The binder covers a patch of a DUF2461 family protein from the Bacteroidota/Chlorobiota group: a helical surface mixing greasy and charged side chains, flanked by loops that carry acidic residues. The binder itself is a two-helix miniprotein of 70 residues. Every structure and binding outcome here comes from computation, not from measurement.

Target sequence: MMLPGRDPAEVPAGALVDVPPADPLFEGFGVEAFAALARLKAEPHIERYRLEKEALRRYVQAPFRRLRDDLAVRWVLPNALALETERNVFSRFLKNDFGAGGCHAHYWMAFYRAGRRRLADVQLIVSLHADGLKVGVYAGEPARAVWKAVRAHLPEVEGAPWRDGIPLLQNKKRVWAGERRSAAEVLALGPRLTDDVVRIWRRVWPFYRFCCALTR

Starting binder: DREERIEQIEAVIELIRMQIRLLREELREIRKSGPDDPEGKKQIARLRRRIRFLRAILRAYQRKKRRAER

Structure prediction before any mutation:
């Protein structure tokens, strides 16, 4: 055990406690976040990134740090979950493409199991795009153990009573279960977005727990 | 209102202080196993990182309290 805490595979959704702070640190994402991401999407390259860097820091990255702080304090720590929350939980804009200068037009945070590699584990993710937000359970291509395990048990997952009403996207090398919000919905929620994230993560927790159990 | 908001911020500060205290106690327990355990060293490093993380959040709430008192 690399960190003190409970293995998510051992914690049912009904045992999870949410302790929302009365005065949270996260103040919401604004129109400027979506505008900067949209300009980056139109030209997803280092030249555009350099022009948008200050806007991305101020309106995307700084609010994401506050969102991570609130989620850790209100949810991960009160439940003693053995998840990484402070180190290596944010994406980067610049691609690791050997100098090609490519840039992602999105930004995300992910909690993942302590002692594991972020991209190789199943993630509790919040991902911000020019057109909205995705919140849920994600395993991308580098998380081979996760998406192979889900694929091998797909009838069990699809037949589970807890799955009713939860969309699951399974394809060749990815797994996703979660909800989407439009940019307008994110703006309307403002600081209350954090409540929505916890609600969604709790709703998809049986799938998250299932993935964690299969990949101990 | 202002006074109620300050009390709510103080409650969060005390919760974070409690969490830090619990982590320090766990850190002390792990150190009893001796300094040469490689797994214990990894656990110590991670507990220290978590404490630093919580201290940063604590400072953010302390600033928030000072602003609310103005």
């Amino acid at each position: 055990m690399m960190l003190p805490g409970r293995d998510p595979a051992e914690v049912p959704a009904g045992a999870l406690v949410d302790v929302p702070p009365a005065d949270p640190l996260f103040e919401g994402f604004g129109v400027e976040a979506f505008a900067a991401l949209a300009r980056l999407k139109a030209e997803p390259h280092i030249e555009r990134y350099r022009l948008e860097k200050e806007a991305l820091r101020r309106y995307v990255q700084a609010p994401f740090r506050r969102l991570r702080d609130d989620l850790a304090v209100r949810w991960v720590l009160p439940n003693a979950l053995a998840l990484e929350t402070e180190r290596n939980v944010f994406s980067r804009f610049l691609k690791n493409d050997f100098g090609a200068g490519g840039c992602h037009a999105h930004y995300w945070m992910a909690f993942y199991r302590a002692g594991r590699r972020r991209l190789a584990d199943v993630q509790l993710i919040v991902s911000l795009h020019a057109d909205g937000l995705k919140v849920g359970v994600y395993a991308g291509e580098p998380a081979r153990a996760v998406w192979k395990a889900v694929r091998a048990h797909l009838p069990e997952v699809e037949g589970a009573p807890w799955r009713d009403g939860i969309p699951l996207l399974q394809n060749k090398k990815r797994v996703w279960a979660g909800e989407r919000r439009s940019a307008a919905e994110v703006l309307a929620l403002g600081p209350r977005l954090t409540d929505d994230v916890v609600r969604i993560w709790r709703r998809v927790w049986p799938f998250y727990r299932f993935c964690c159990a299969l990949t101990r | 209102d202002r006074e109620e908001r300050i009390e709510q911020i103080e409650a969060v500060i005390e919760l974070i202080r409690m969490q830090i205290r619990l982590l320090r106690e766990e850190l002390r327990e792990i150190r009893k196993s001796g300094p040469d355990d490689p797994e214990g060293k990894k656990q110590i490093a991670r507990l220290r990182r978590r404490i630093r993380f919580l201290r940063a959040i604590l400072r953010a709430y302390q600033r928030k309290k000072r602003r609310a008192e103005r």

Each candidate makes substitutions in the parent, the best binder so far.

## Candidate 1

Gln8Gly removes a first-helix side chain that rests against target Ala22. The complex is predicted to be tighter than the parent's, so the substitution is carried forward. Gly8 only grazes Ala22, while binder Arg46 and Arg50 gain packing against target Ala114 and Glu86. Losing the side chain may let the binder settle differently.

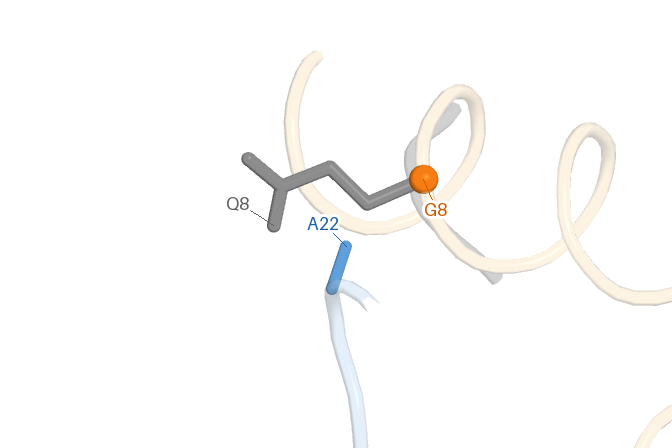
Gln8Gly beside target Ala22, with the old side chain gray, the new one orange and target residues blue. In every panel, a dashed line is a polar contact in that particular model; the text follows the consensus of the predictions, so the two can differ.

## Candidate 2

Arg5Gly, Glu26Asp, Arg50Ser and Lys64Ser come together. Arg5 and Lys64 form salt bridges with target Asp23, and Glu26 brushes target Leu3 and Pro4. Arg50 pairs with target Glu86 and hydrogen-bonds to Thr85 and the Leu83 backbone. The variant is dropped, with far worse predicted binding. No reliable pose emerges, plausibly because several charge pairs vanish at once.

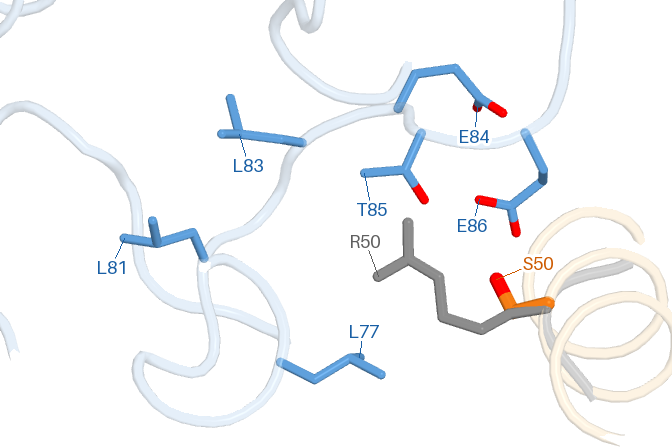
Arg50Ser overlaid on the parent's pose, near target Leu83, Thr85 and Glu86.

## Candidate 3

Arg49Lys changes a second-helix residue that pairs with target Glu84 and lies against the like-charged Arg87; Ala60His enlarges one that skims target Leu25. Together they yield a much looser predicted binder, with no dependable placement. Lysine keeps the charge, so altered reach or the bulkier histidine could be responsible.

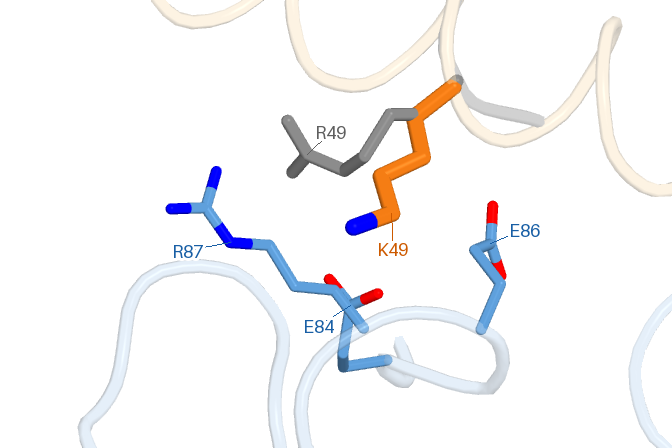
Arg49Lys overlaid on the parent's pose, near target Glu84, Glu86 and Arg87.

## Candidate 4

Arg5Glu, Arg50Lys, Ala60Tyr and Lys64Arg alter both partners of target Asp23, the arginine at target Glu86 and the alanine near target Leu25. With these in place, the binder is predicted to underperform the parent badly. It docks differently: Lys50 still pairs with Glu86, but Glu5 and Arg64 have no lasting contact, and Tyr60 just reaches target Val17. Repulsion between Glu5 and Asp23 may contribute.

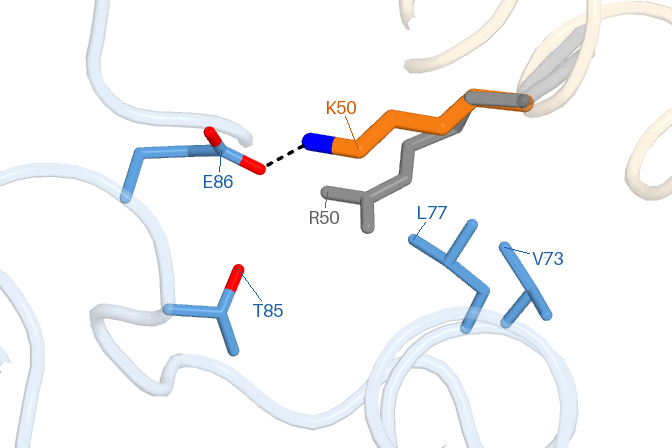
Arg50Lys with the parent overlaid on the candidate's pose, near target Leu77, Thr85 and Glu86.

## Candidate 5

The binder is altered by Arg50Lys alone, at the arginine bonded to target Leu83, Thr85 and Glu86. Its predicted grip is loosened. Lys50 keeps the salt bridge but loses the hydrogen bonds, although binder Ile16 gains contact with target Val73. In this pose, arginine's branched tip probably serves more partners than lysine's single amine can.

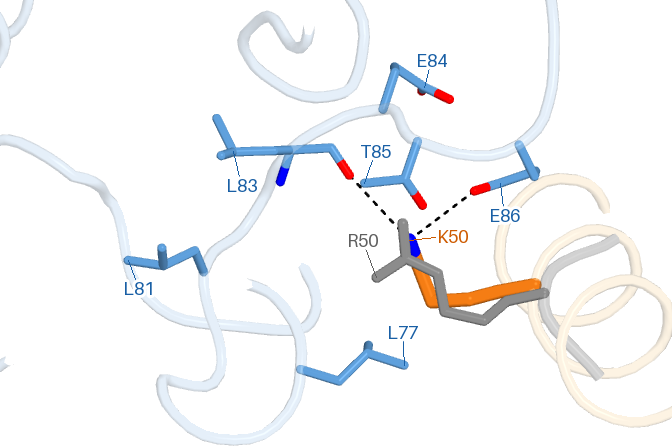
Arg50Lys near target Leu83, Thr85 and Glu86.

## Candidate 6

Consider Leu15Ser, Arg49Gln, Leu54Met and Tyr61Pro. Leu15 grazes target Val73, Arg49 pairs with target Glu84, and Leu54 leans on target Leu77. Tyr61 packs against target Leu25 and hydrogen-bonds to the Asp23 backbone. Predicted binding worsens sharply, leaving no credible pose. Proline is a natural suspect, since it disrupts helices and cannot replace tyrosine's contacts, but it is not tested alone.

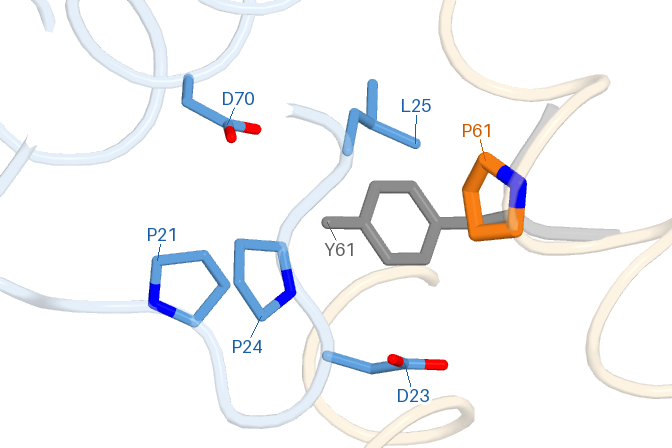
Tyr61Pro overlaid on the parent's pose, near target Asp23, Leu25 and Asp70.

## Candidate 7

Leu15Trp, Glu29Asp, Arg50Gly and Ala60Ser replace two light contacts (Leu15 with target Val73, Ala60 with target Leu25), the unengaged Glu29, and the arginine at target Glu86. The complex is likely far looser than the parent's in the prediction, and its arrangement is uncertain. Glycine cannot make Arg50's side-chain bonds, though the other substitutions may also matter.

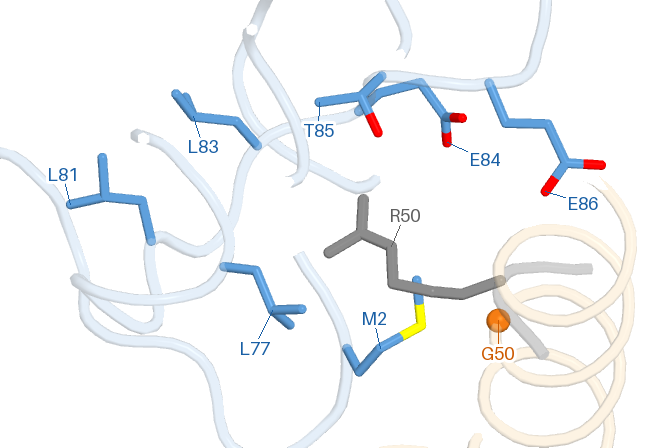
Arg50Gly near target Leu83, Thr85 and Glu86.

## Candidate 8

Glu26Lys reverses a charge at the fringe near target Leu3 and Pro4, and Leu54Glu replaces a leucine packed against target Leu77. This variant is set aside, as its computed binding is much worse. It finds no convincing pose, perhaps because a carboxylate is costly to bury against leucine.

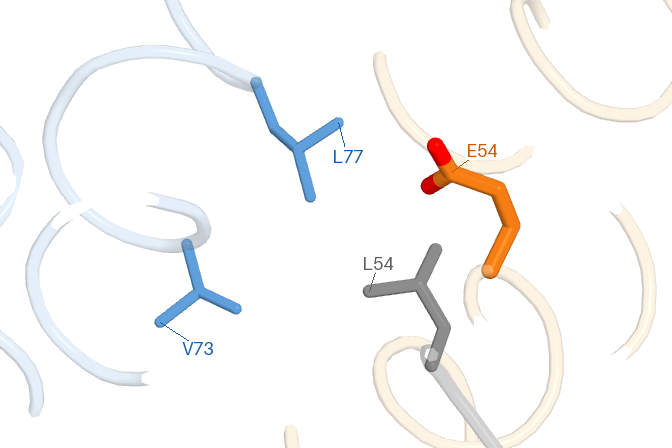
Leu54Glu near target Val73 and Leu77.

## Candidate 9

Tyr61Phe removes only the hydroxyl from a residue that hydrogen-bonds to the target's Asp23 backbone and packs against Leu25. It yields a far looser predicted binder. Phe61 still meets Leu25 and adds target Pro21, but the hydrogen bond is gone, and binder Phe53 loses target Asp69. The hydroxyl seems to anchor the helix in a way the ring alone cannot.

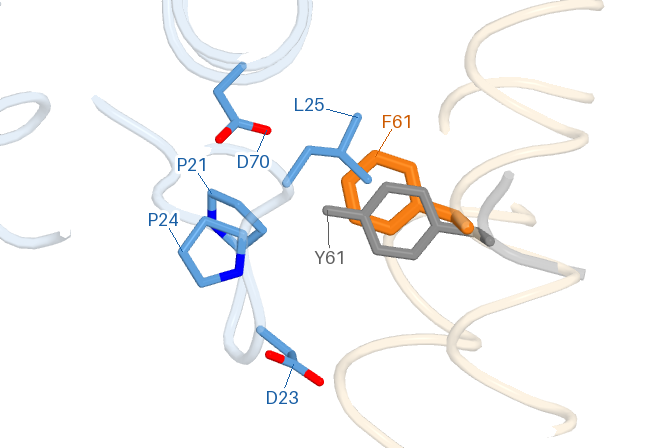
Tyr61Phe near target Pro21, Asp23 and Leu25.

## Candidate 10

Gln19Met changes a residue just reaching target Leu77, and Arg50Tyr replaces the arginine at target Glu86. With both in place, the binder is expected to fall far short of the parent. No trustworthy pose results; one possible cause is that tyrosine cannot supply the salt bridge.

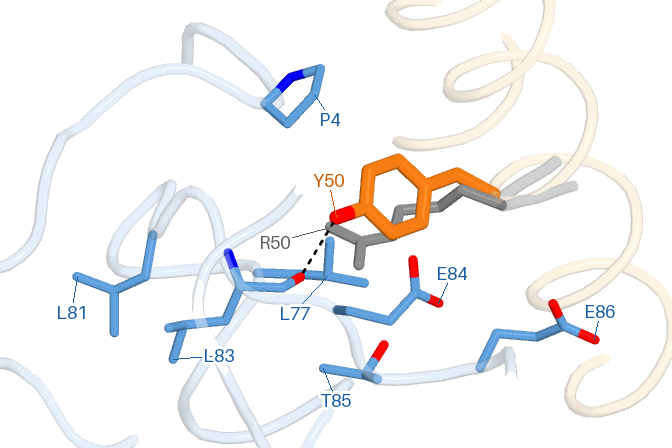
Arg50Tyr near target Leu77, Thr85 and Glu86.

## Candidate 11

The binder is altered by Ala68Ile, near its C-terminus, where alanine has no regular target contact. Its predicted grip stays about as it was, and the parent is retained. Ile68 brushes target Asp23, while binder Lys64 loses its packing on target Leu25. The position appears too peripheral to matter much.

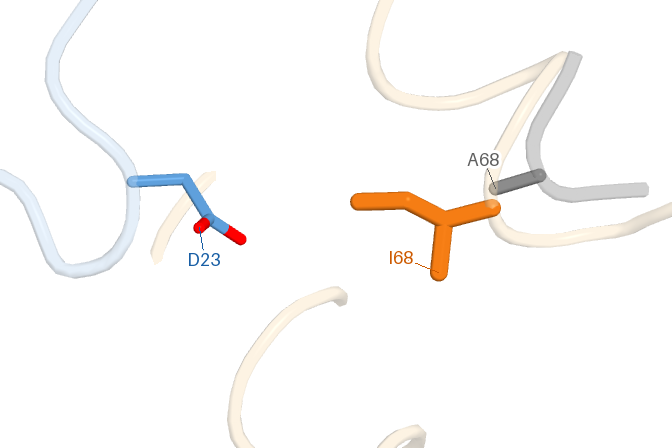
Ala68Ile beside target Asp23.

## Candidate 12

Consider Ile9Val, Gln19Asn, Ala45Lys and Arg50Lys. Ile9 lies against target Asp23, Gln19 grazes target Leu77, Ala45 has no steady partner, and Arg50 holds the loop around target Glu86. Predicted binding improves, and this becomes the parent.

The pose shifts. Val9 makes only light contact, Lys45 stays unengaged, and Lys50 merely packs against Glu86. Asn19 now rests on Leu77, binder Leu15 gains target Leu77 and Pro78, and binder Ile16 gains target Val73, while a few other contacts lapse. Better packing on the target helix may offset the lost polar bonds. Arg50Lys was unfavorable alone, so its effect seems to depend on context, and no single substitution can be credited.

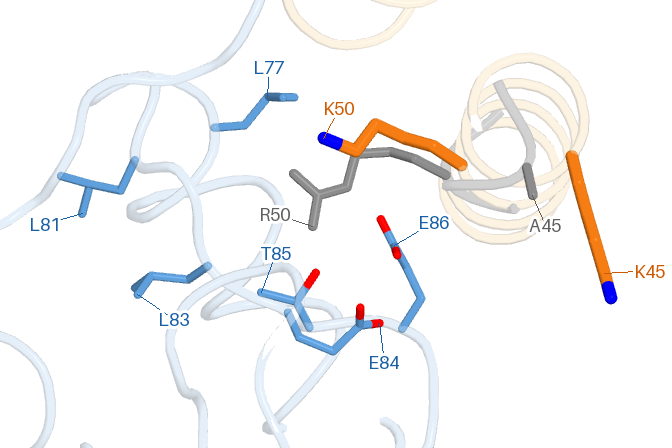
Arg50Lys and Ala45Lys, with target Leu83, Thr85 and Glu86.

## Candidate 13

Arg49Lys changes a residue against target Arg87, and Phe53Tyr adds a hydroxyl to a ring nestled among target Arg68, Ala72 and Glu86. The modelled complex is far looser than the parent's. The binder docks differently, with Lys49 at target Asp23 and Tyr53 among target Val19, Pro21 and Val73. The ring's original site may not accommodate a hydroxyl, although Arg49Lys could also be responsible.

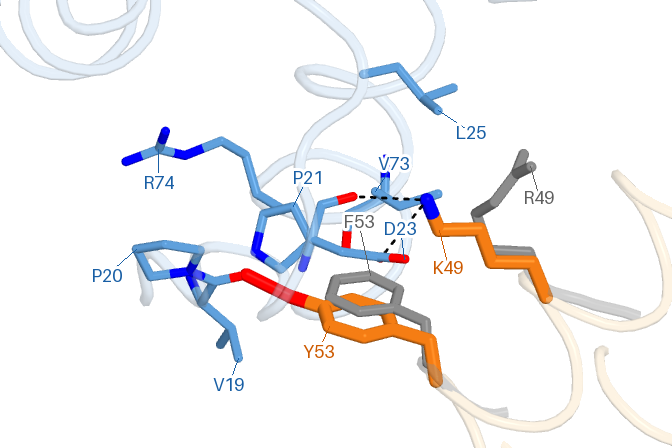
Phe53Tyr and Arg49Lys with the parent overlaid on the candidate's pose, near target Val19, Pro21, Asp23 and Val73.

## Candidate 14

Ile16Trp enlarges a first-helix residue packed against target Val73. The variant is rejected, with much weaker predicted binding and no well-defined pose. Tryptophan is probably too large for the space isoleucine fills.

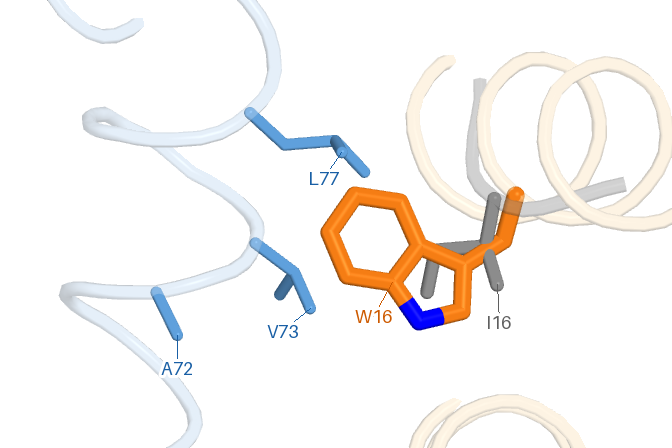
Ile16Trp overlaid on the parent's pose, near target Ala72, Val73 and Leu77.

## Candidate 15

Leu54Arg replaces a light contact with target Val73 and Leu77. Tyr61His replaces a ring that now packs against target Leu25 and Val73 and hydrogen-bonds to Asp70. The pair yields a far looser computed binder that lacks a reliable placement. Arginine brings charge to a greasy patch, and histidine may be too short to reach Asp70.

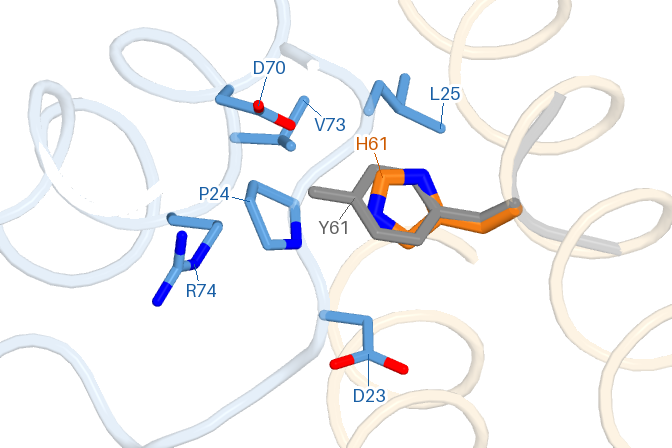
Tyr61His overlaid on the parent's pose, near target Leu25, Asp70 and Val73.

## Candidate 16

Ile57Lys changes a residue resting on target Asp69 and Val73, and Ala60Phe enlarges one against target Leu25. With these in place, the binder is predicted to do far worse than the parent, and no clear pose emerges. Burying lysine against Val73 may be costly despite the nearby aspartate, or phenylalanine may crowd Leu25.

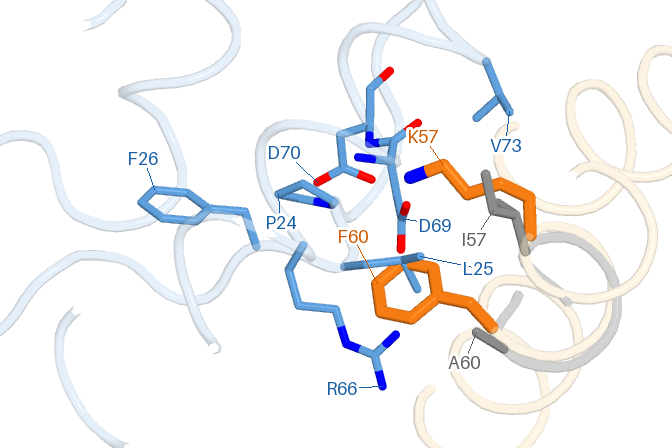
Ile57Lys and Ala60Phe overlaid on the parent's pose, near target Leu25, Asp69 and Val73.

## Candidate 17

The binder is altered by Ala60Leu, where alanine meets target Leu25, and Ala68Ile, where it has no steady partner. Its predicted grip is tightened, and both are kept. Leu60 packs against Leu25 and also reaches target Arg66, while Ile68 skims target Asp23. Ala68Ile was neutral in an earlier parent, which points toward the leucine's added packing without isolating it.

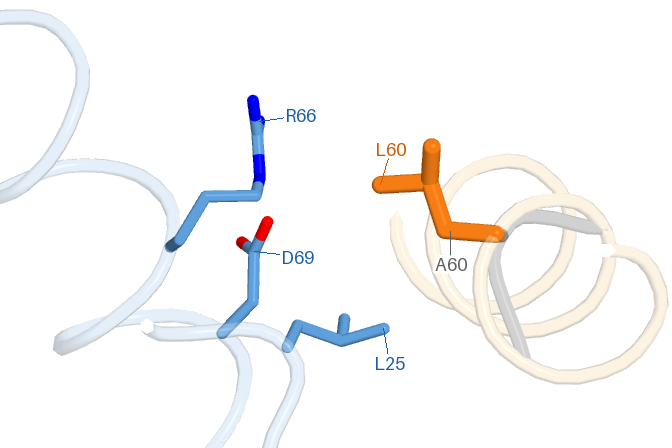
Ala60Leu near target Leu25, Arg66 and Asp69.

## What the target wants

Candidate 17 is the best design overall, predicted to bind far better than the start. It carries Gln8Gly, Ile9Val, Gln19Asn, Ala45Lys, Arg50Lys, Ala60Leu and Ala68Ile.

Final binder: DREERIEGVEAVIELIRMNIRLLREELREIRKSGPDDPEGKKQIKRLRRKIRFLRAILRLYQRKKRRIER

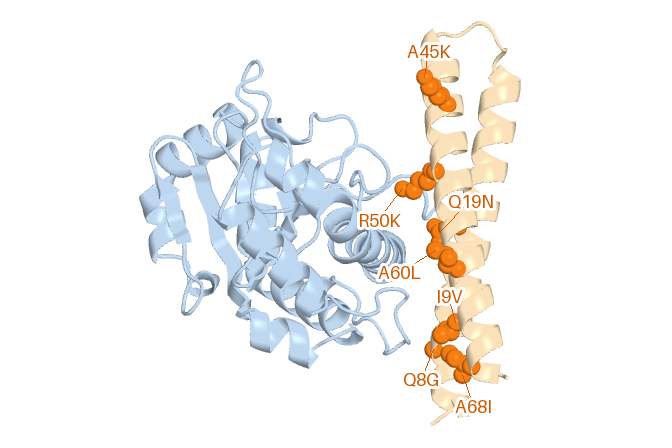
The final complex, with the target pale blue, the binder pale orange and side chains that differ from the start as orange spheres.

The predictions favor a closely fitted, mostly nonpolar face over the target helix. Binder Leu15 and Asn19 cover target Leu77, Ile16 and Ile57 meet target Val73, and Phe53 sits at target Ala72. Binder Leu60 spans target Leu25 and Arg66. Position 61 favors tyrosine, whose ring packs while its hydroxyl bonds to the target.

At the acidic edges, the predictions favor basic side chains: binder Arg5 and Lys64 at target Asp23, and Arg49 and Lys50 at target Glu86. Arginine beats lysine at position 50 in the earlier pose, but the shifted pose accommodates lysine.

The clearest things to avoid are tryptophan at binder position 16 and loss of the Tyr61 hydroxyl. Charge at 54 or 57, aromatic rings at 60, and uncharged residues at 50 also accompany poor predictions, though only alongside other substitutions.